# Side-chain preferences of a minibinder against a GNAT family acetyltransferase

The surface covered by the binder runs from a pair of tryptophans, across serine-rich strands and a loop bearing proline and aromatic side chains, to a helix. It belongs to a GNAT family acetyltransferase from Eubacteriales, and the 67-residue minibinder lays two helices over it.

Target sequence: MEKELWLPTLSHFQNDNGWSGSSGVLCYEIEKPKEETMTVVLWYGPFCRQYAEEMERRQFPVTEDGIEAMRAWLMERAAAMNAAPERTPADTLAWYQKTAAEKRAEKK

Starting binder: GKEELLEKLRQMYRDMYRYWSRAVEGRTRAYEEYGEAARGQLEDNIAAFQRMLRTMEAMIERAEALN

All structures here are predicted, and every change in binding is a model's assessment of them rather than a measurement. Each round mutates the parent sequence, meaning the best binder so far.

## Round 1: Met16→Ala and Asn45→Lys

As a variant of the parent sequence, this double mutant is a weaker predicted binder. In the parent, Met16 lies against target Phe47, Cys48 and Tyr51, and Asn45 hydrogen-bonds to target Ser22. The variant cannot be placed reliably, and either mutation could be responsible.

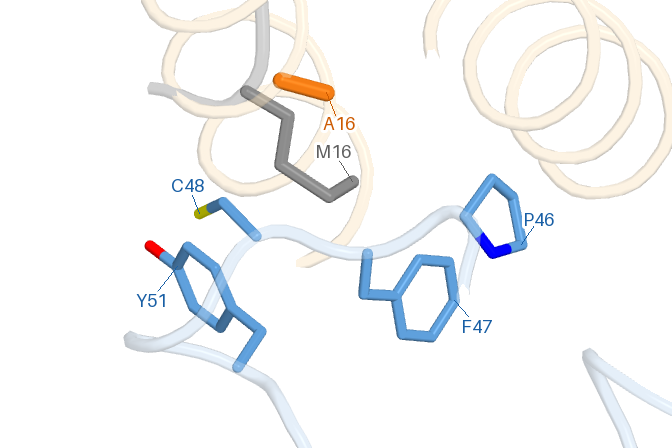
Met16→Ala overlaid on the parent's pose, with the old side chain gray, the new one orange and target Phe47, Cys48 and Tyr51 blue. Throughout, dashed lines are the polar contacts of just the one model drawn; a bond that most other predictions lack is treated as absent in the text.

## Round 2: Trp20→Tyr

Due to Trp20→Tyr, the modelled interaction is severely undermined. Trp20 contacts target Cys27 and hydrogen-bonds to the backbone of target Pro46. The variant's placement is uncertain, but tyrosine probably cannot reproduce the indole's shape and bonding geometry.

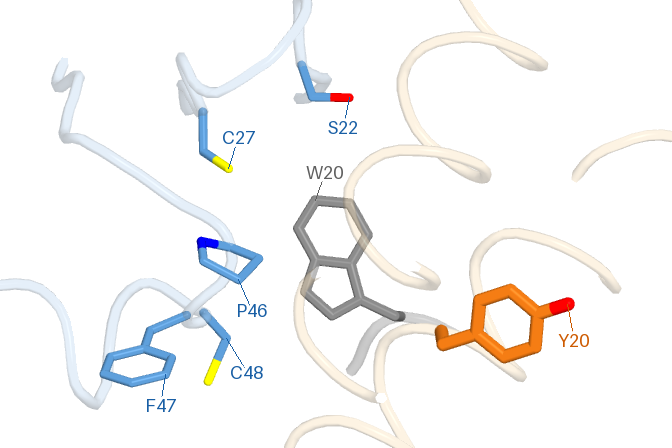
Trp20→Tyr overlaid on the parent's pose, near target Ser22, Cys27 and Pro46.

## Round 3: Leu5→Glu

Carrying Leu5→Glu, the binder is essentially unchanged in predicted binding. Packing against target Tyr96 and Gln97 gives way to a salt bridge with target Arg104, apparently an even trade. The parent keeps leucine.

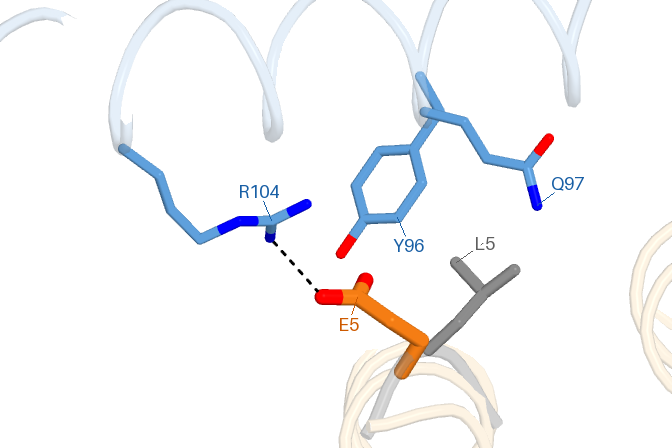
Leu5→Glu beside target Tyr96, Gln97 and Arg104.

## Round 4: Asp44→Glu

Adding Asp44→Glu is expected to make binding little different. The residue keeps its backbone hydrogen bond to target Ser22 and gains a bond to the backbone of target Gly24. Binder Gln41 loses one to target Trp6, which may cancel the gain.

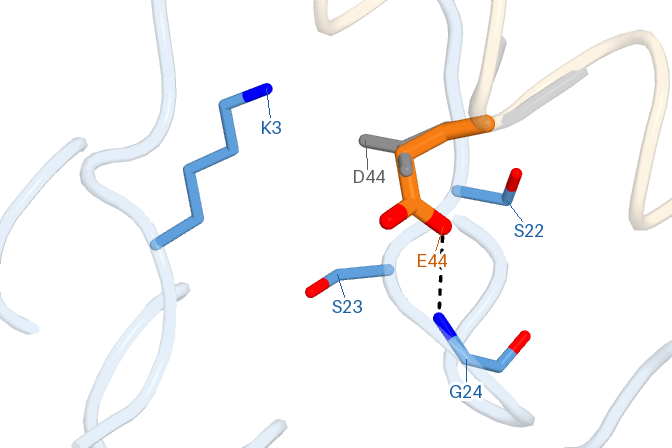
Asp44→Glu beside target Lys3, Ser22 and Gly24.

## Round 5: Tyr19→Phe and Met59→Leu

This variant is computed to be a weaker binder than its parent. Tyr19 rests on target Cys48, while flexible Met59 fits among target Phe47, Pro89, Thr92 and Leu93. The variant has no dependable pose, and the two effects cannot be separated.

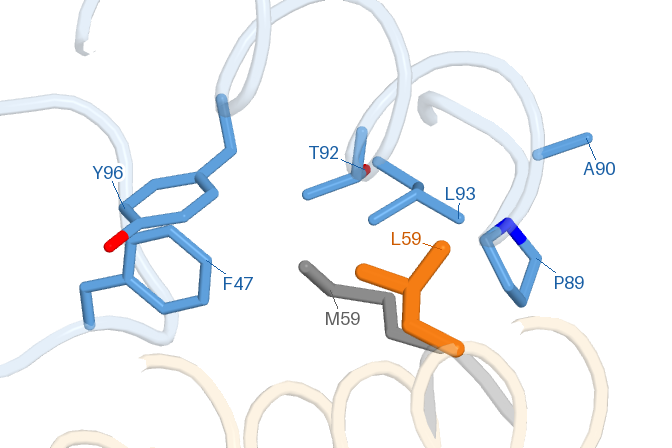
Met59→Leu overlaid on the parent's pose, near target Phe47, Pro89, Thr92 and Leu93.

## Round 6: Arg27→Ser and Leu66→Met

Due to these two mutations, the predicted interaction is greatly reinforced. Arg27 lies against target Trp19 and hydrogen-bonds to target Ser20, whereas serine only grazes Trp19. Loop position 66 goes from no stable contact to brushing target Gln97.

Binder Tyr19, Ala30 and Tyr34 gain contacts with target Trp43, Trp6 and Thr9 respectively, and binder Lys8 is no longer close to the like-charged target Arg104, although some other Trp6 contacts disappear. Removing the bulky arginine may let the helix settle, but neither mutation is tested alone. Both enter the parent sequence.

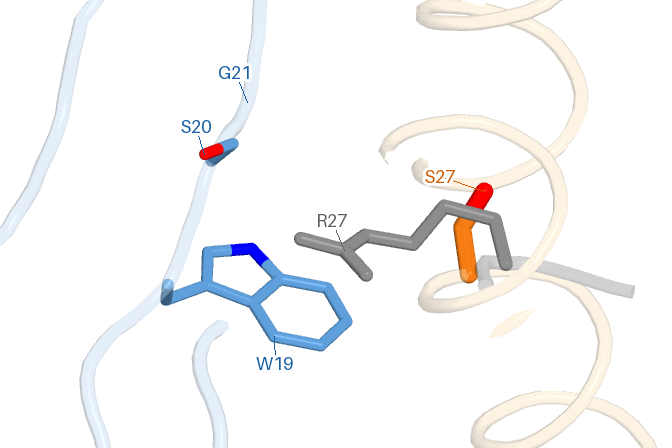
Arg27→Ser beside target Trp19, Ser20 and Gly21.

## Round 7: Met16→Asn

Carrying Met16→Asn, the binder improves on its parent in modelled binding. Asparagine gives up target Tyr51, stays against target Phe47 and Cys48, and adds a hydrogen bond to the Cys48 backbone. Binder Asp15 also gains a bond to target Gln50. A short polar group seems to suit this loop's backbone, and Asn16 is carried forward.

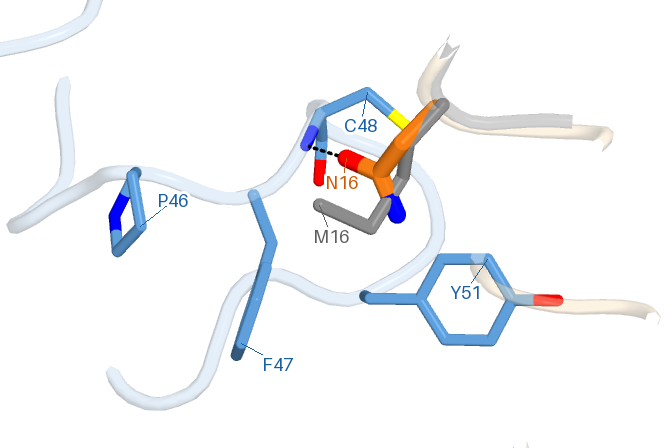
Met16→Asn beside target Phe47, Cys48 and Tyr51.

## Round 8: Asn16→Ser

Introducing Asn16→Ser is predicted to leave binding about the same. Serine loses the packing but retains the bond to the backbone of target Cys48, suggesting that this bond matters more than bulk. Asn16 stays.

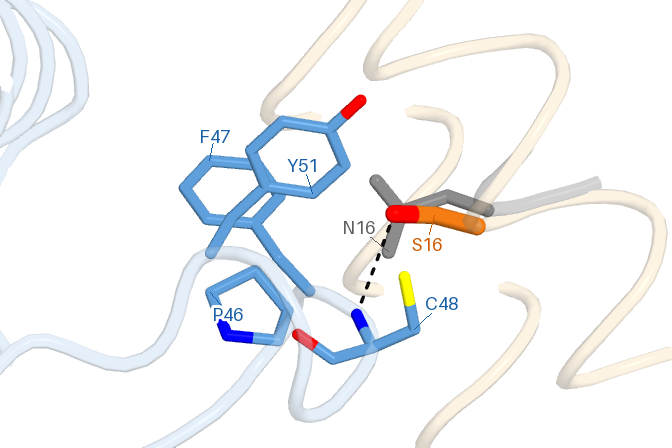
Asn16→Ser beside target Phe47 and Cys48.

## Round 9: Ala23→Tyr

The Ala23→Tyr variant is a weaker binder in the model. Alanine hardly reaches target Ser20, while tyrosine covers target Ser20 and Gly21 and bonds to the backbone of target Tyr28. However, binder Asp15 and Asn45 lose hydrogen bonds, so the ring may displace nearby parts of the interface.

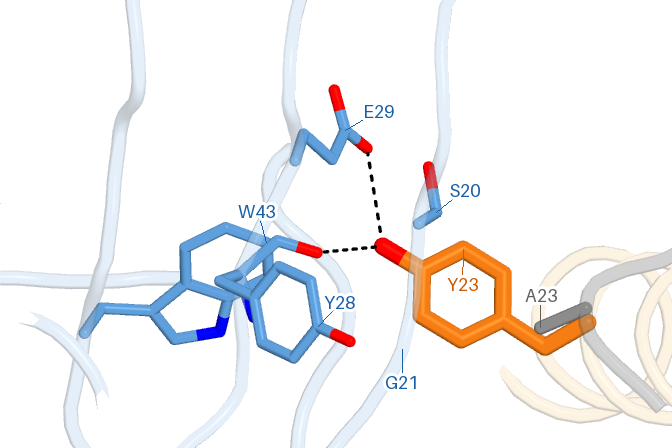
Ala23→Tyr beside target Ser20, Gly21 and Tyr28.

## Round 10: Tyr19→Phe and Ala30→Glu

With this pair, the computed interaction is strongly undermined. Phe19 keeps target Cys48 and adds target Ser20 and Trp43. Glu30, like alanine, sits against target Trp6 and Trp19. Burying a carboxylate between those rings could be costly, though Phe19 may also contribute.

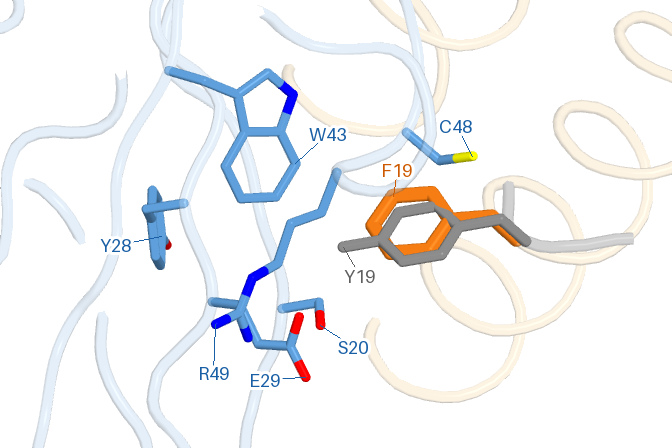
Tyr19→Phe beside target Ser20, Trp43 and Cys48.

## Round 11: Lys8→Ala

Carrying Lys8→Ala, the binder roughly matches its parent in predicted binding. Both side chains only skim target Tyr96, consistent with a peripheral position.

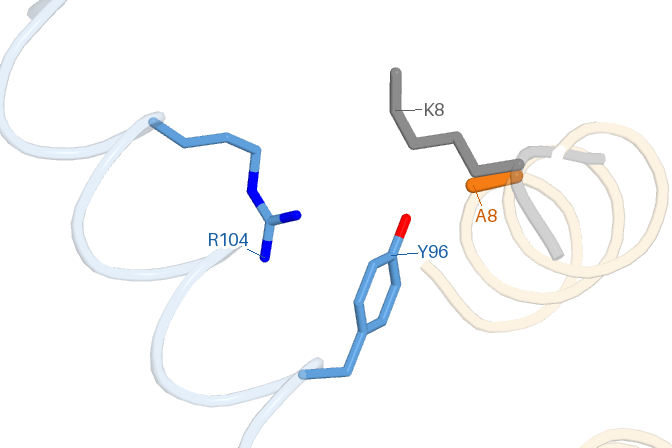
Lys8→Ala beside target Tyr96 and Arg104.

## Round 12: Lys8→Leu

Adding Lys8→Leu is expected to make no real difference to binding. Leucine makes fuller contact with target Tyr96, but extra packing at this edge seems to count for little. Lys8 stays.

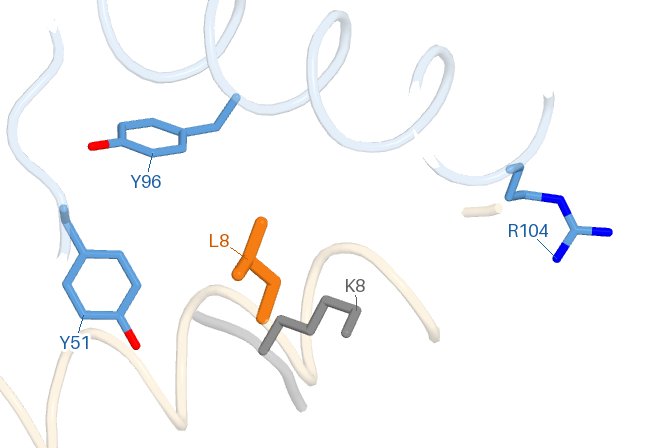
Lys8→Leu beside target Tyr51, Tyr96 and Arg104.

## Round 13: Met12→Tyr

As a variant of the parent sequence, Met12→Tyr is a weaker predicted binder. Both residues meet target Phe47, Tyr51 and Tyr96, but binder Asp15 loses its bond to target Gln50. This aromatic cluster may accommodate a flexible chain more readily than a rigid ring.

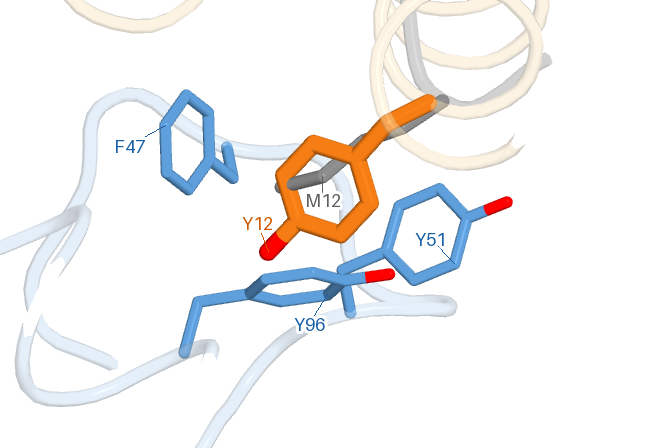
Met12→Tyr among target Phe47, Tyr51 and Tyr96.

## Round 14: Asn16→Trp and Ala58→Ile

Due to these mutations, the modelled interaction is sharply undermined. Tryptophan spreads onto target Pro46 and Tyr51 but forfeits the bond to the backbone of target Cys48. Position 58 touches target Pro89 either way. The lost bond and added bulk at either site are plausible causes.

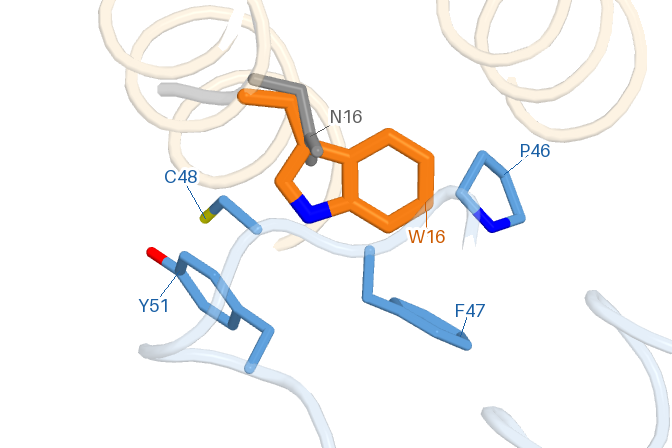
Asn16→Trp beside target Pro46, Phe47, Cys48 and Tyr51.

## Round 15: Ala23→Val

Carrying Ala23→Val, the binder is improved in predicted binding. Valine turns a marginal contact with target Ser20 into real packing, and binder Ser27 settles against target Trp19, although binder Gln41, Asn45 and Arg51 lose contacts. Given the result with tyrosine, the space seems to suit only a modest increase in size. Val23 joins the parent sequence.

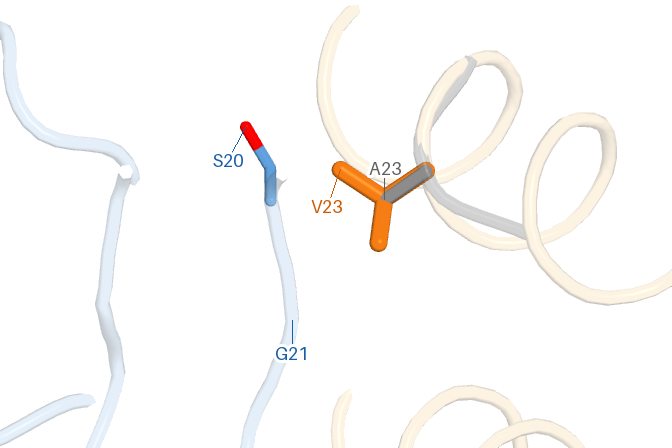
Ala23→Val beside target Ser20 and Gly21.

## Round 16: Asn16→Glu and Arg22→Pro

Adding this pair is expected to weaken binding. Glu16 preserves asparagine's contacts with target Phe47 and Cys48, while Pro22 loses a faint contact with target Ser20. Proline may distort the first helix, or the longer, charged glutamate may fit poorly.

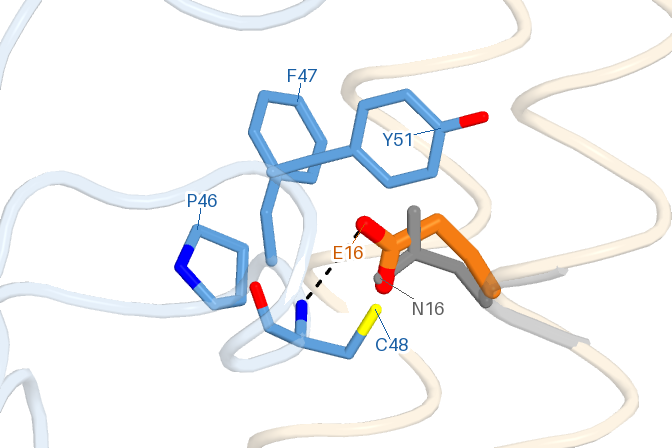
Asn16→Glu beside target Phe47 and Cys48.

## Round 17: Met12→Trp and Met52→Trp

This double mutant is computed to be a far weaker binder than its parent. Trp12 keeps the same aromatic neighbors, and Trp52 adds target Phe47 to methionine's contact with target Pro46. The contacts do not explain the drop, though crowding is possible.

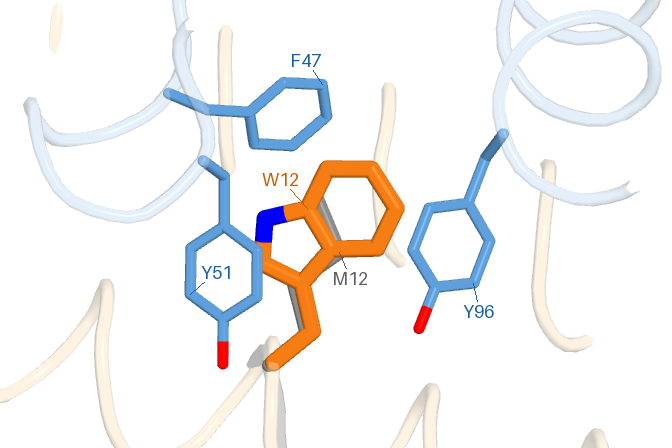
Met12→Trp among target Phe47, Tyr51 and Tyr96.

## Round 18: Asn16→Gln and Ala63→Leu

With these mutations, the predicted interaction is undermined. Gln16 retains asparagine's contacts, and position 63 shifts its light touch from target Leu93 to Gln97. Binder Leu9, Ala30 and Met59 lose contact with target Leu93, Trp19 and Pro89 respectively, so either larger side chain may nudge the helices out of place.

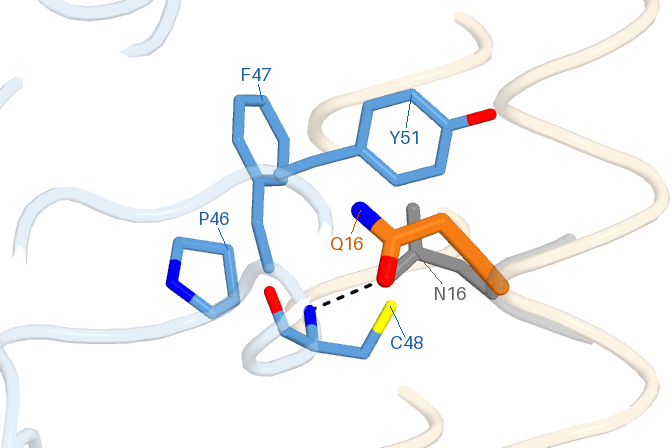
Asn16→Gln beside target Phe47 and Cys48.

## Round 19: Trp20→Val and Met59→Trp

Carrying both mutations, the binder is impaired in modelled binding. Val20 loses tryptophan's contacts with target Ser22, Cys27 and Pro46. Trp59 gains a bond to the backbone of target Pro89 but leaves target Leu93. The vacated site at position 20 is a likely cost, though it is not isolated here.

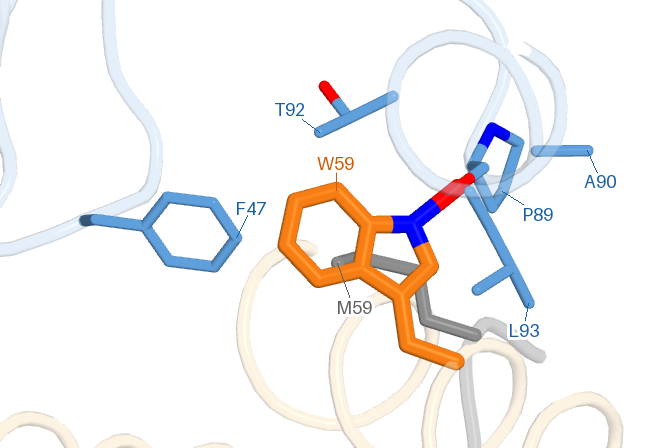
Met59→Trp beside target Phe47, Pro89, Thr92 and Leu93.

## The resulting design

The best design overall comes from round 15. It combines Met16→Asn, Ala23→Val, Arg27→Ser and Leu66→Met, and is predicted to bind far better than the start.

Final binder: GKEELLEKLRQMYRDNYRYWSRVVEGSTRAYEEYGEAARGQLEDNIAAFQRMLRTMEAMIERAEAMN

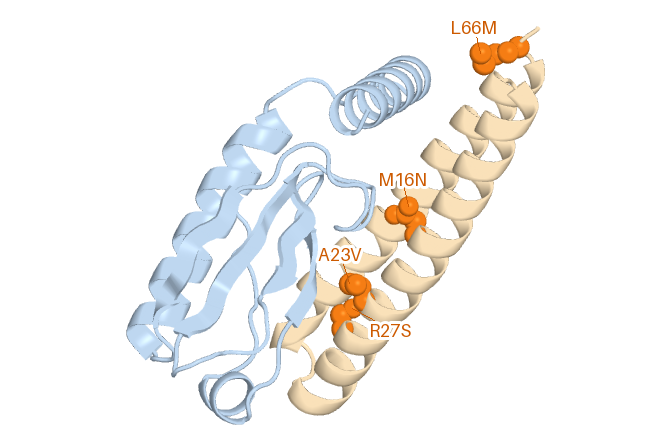
The final complex, with the target pale blue, the binder pale orange and side chains that differ from the start as orange spheres.

## What this target wants from a binder

The predictions favor an interface centered on the target loop from Pro46 to Tyr51. Binder Trp20 and a short polar residue at 16, asparagine or serine, hydrogen-bond to its backbone. Flexible methionines at binder positions 12, 52, 56 and 59 cover its nonpolar side chains and the adjoining target helix. Of these methionines, only Met12 is tested alone.

Toward the target's strands and tryptophans, the model favors compact binder residues: Val23, Ala30 and Ser27, the last assessed only together with Met66. Binder Gln41, Asp44, Asn45 and Arg51 supply polar contacts in the final model, and positions 5, 8 and 44 tolerate the substitutions tried.

The predictions argue against tyrosine at binder positions 12, 20 and 23. Paired mutations also caution, less conclusively, against tryptophan at 12, 16, 52 or 59, longer polar residues at 16, proline at 22 and glutamate at 30. Extra contacts alone are a poor guide, since several bulkier variants touch more of the target yet are predicted to bind less well.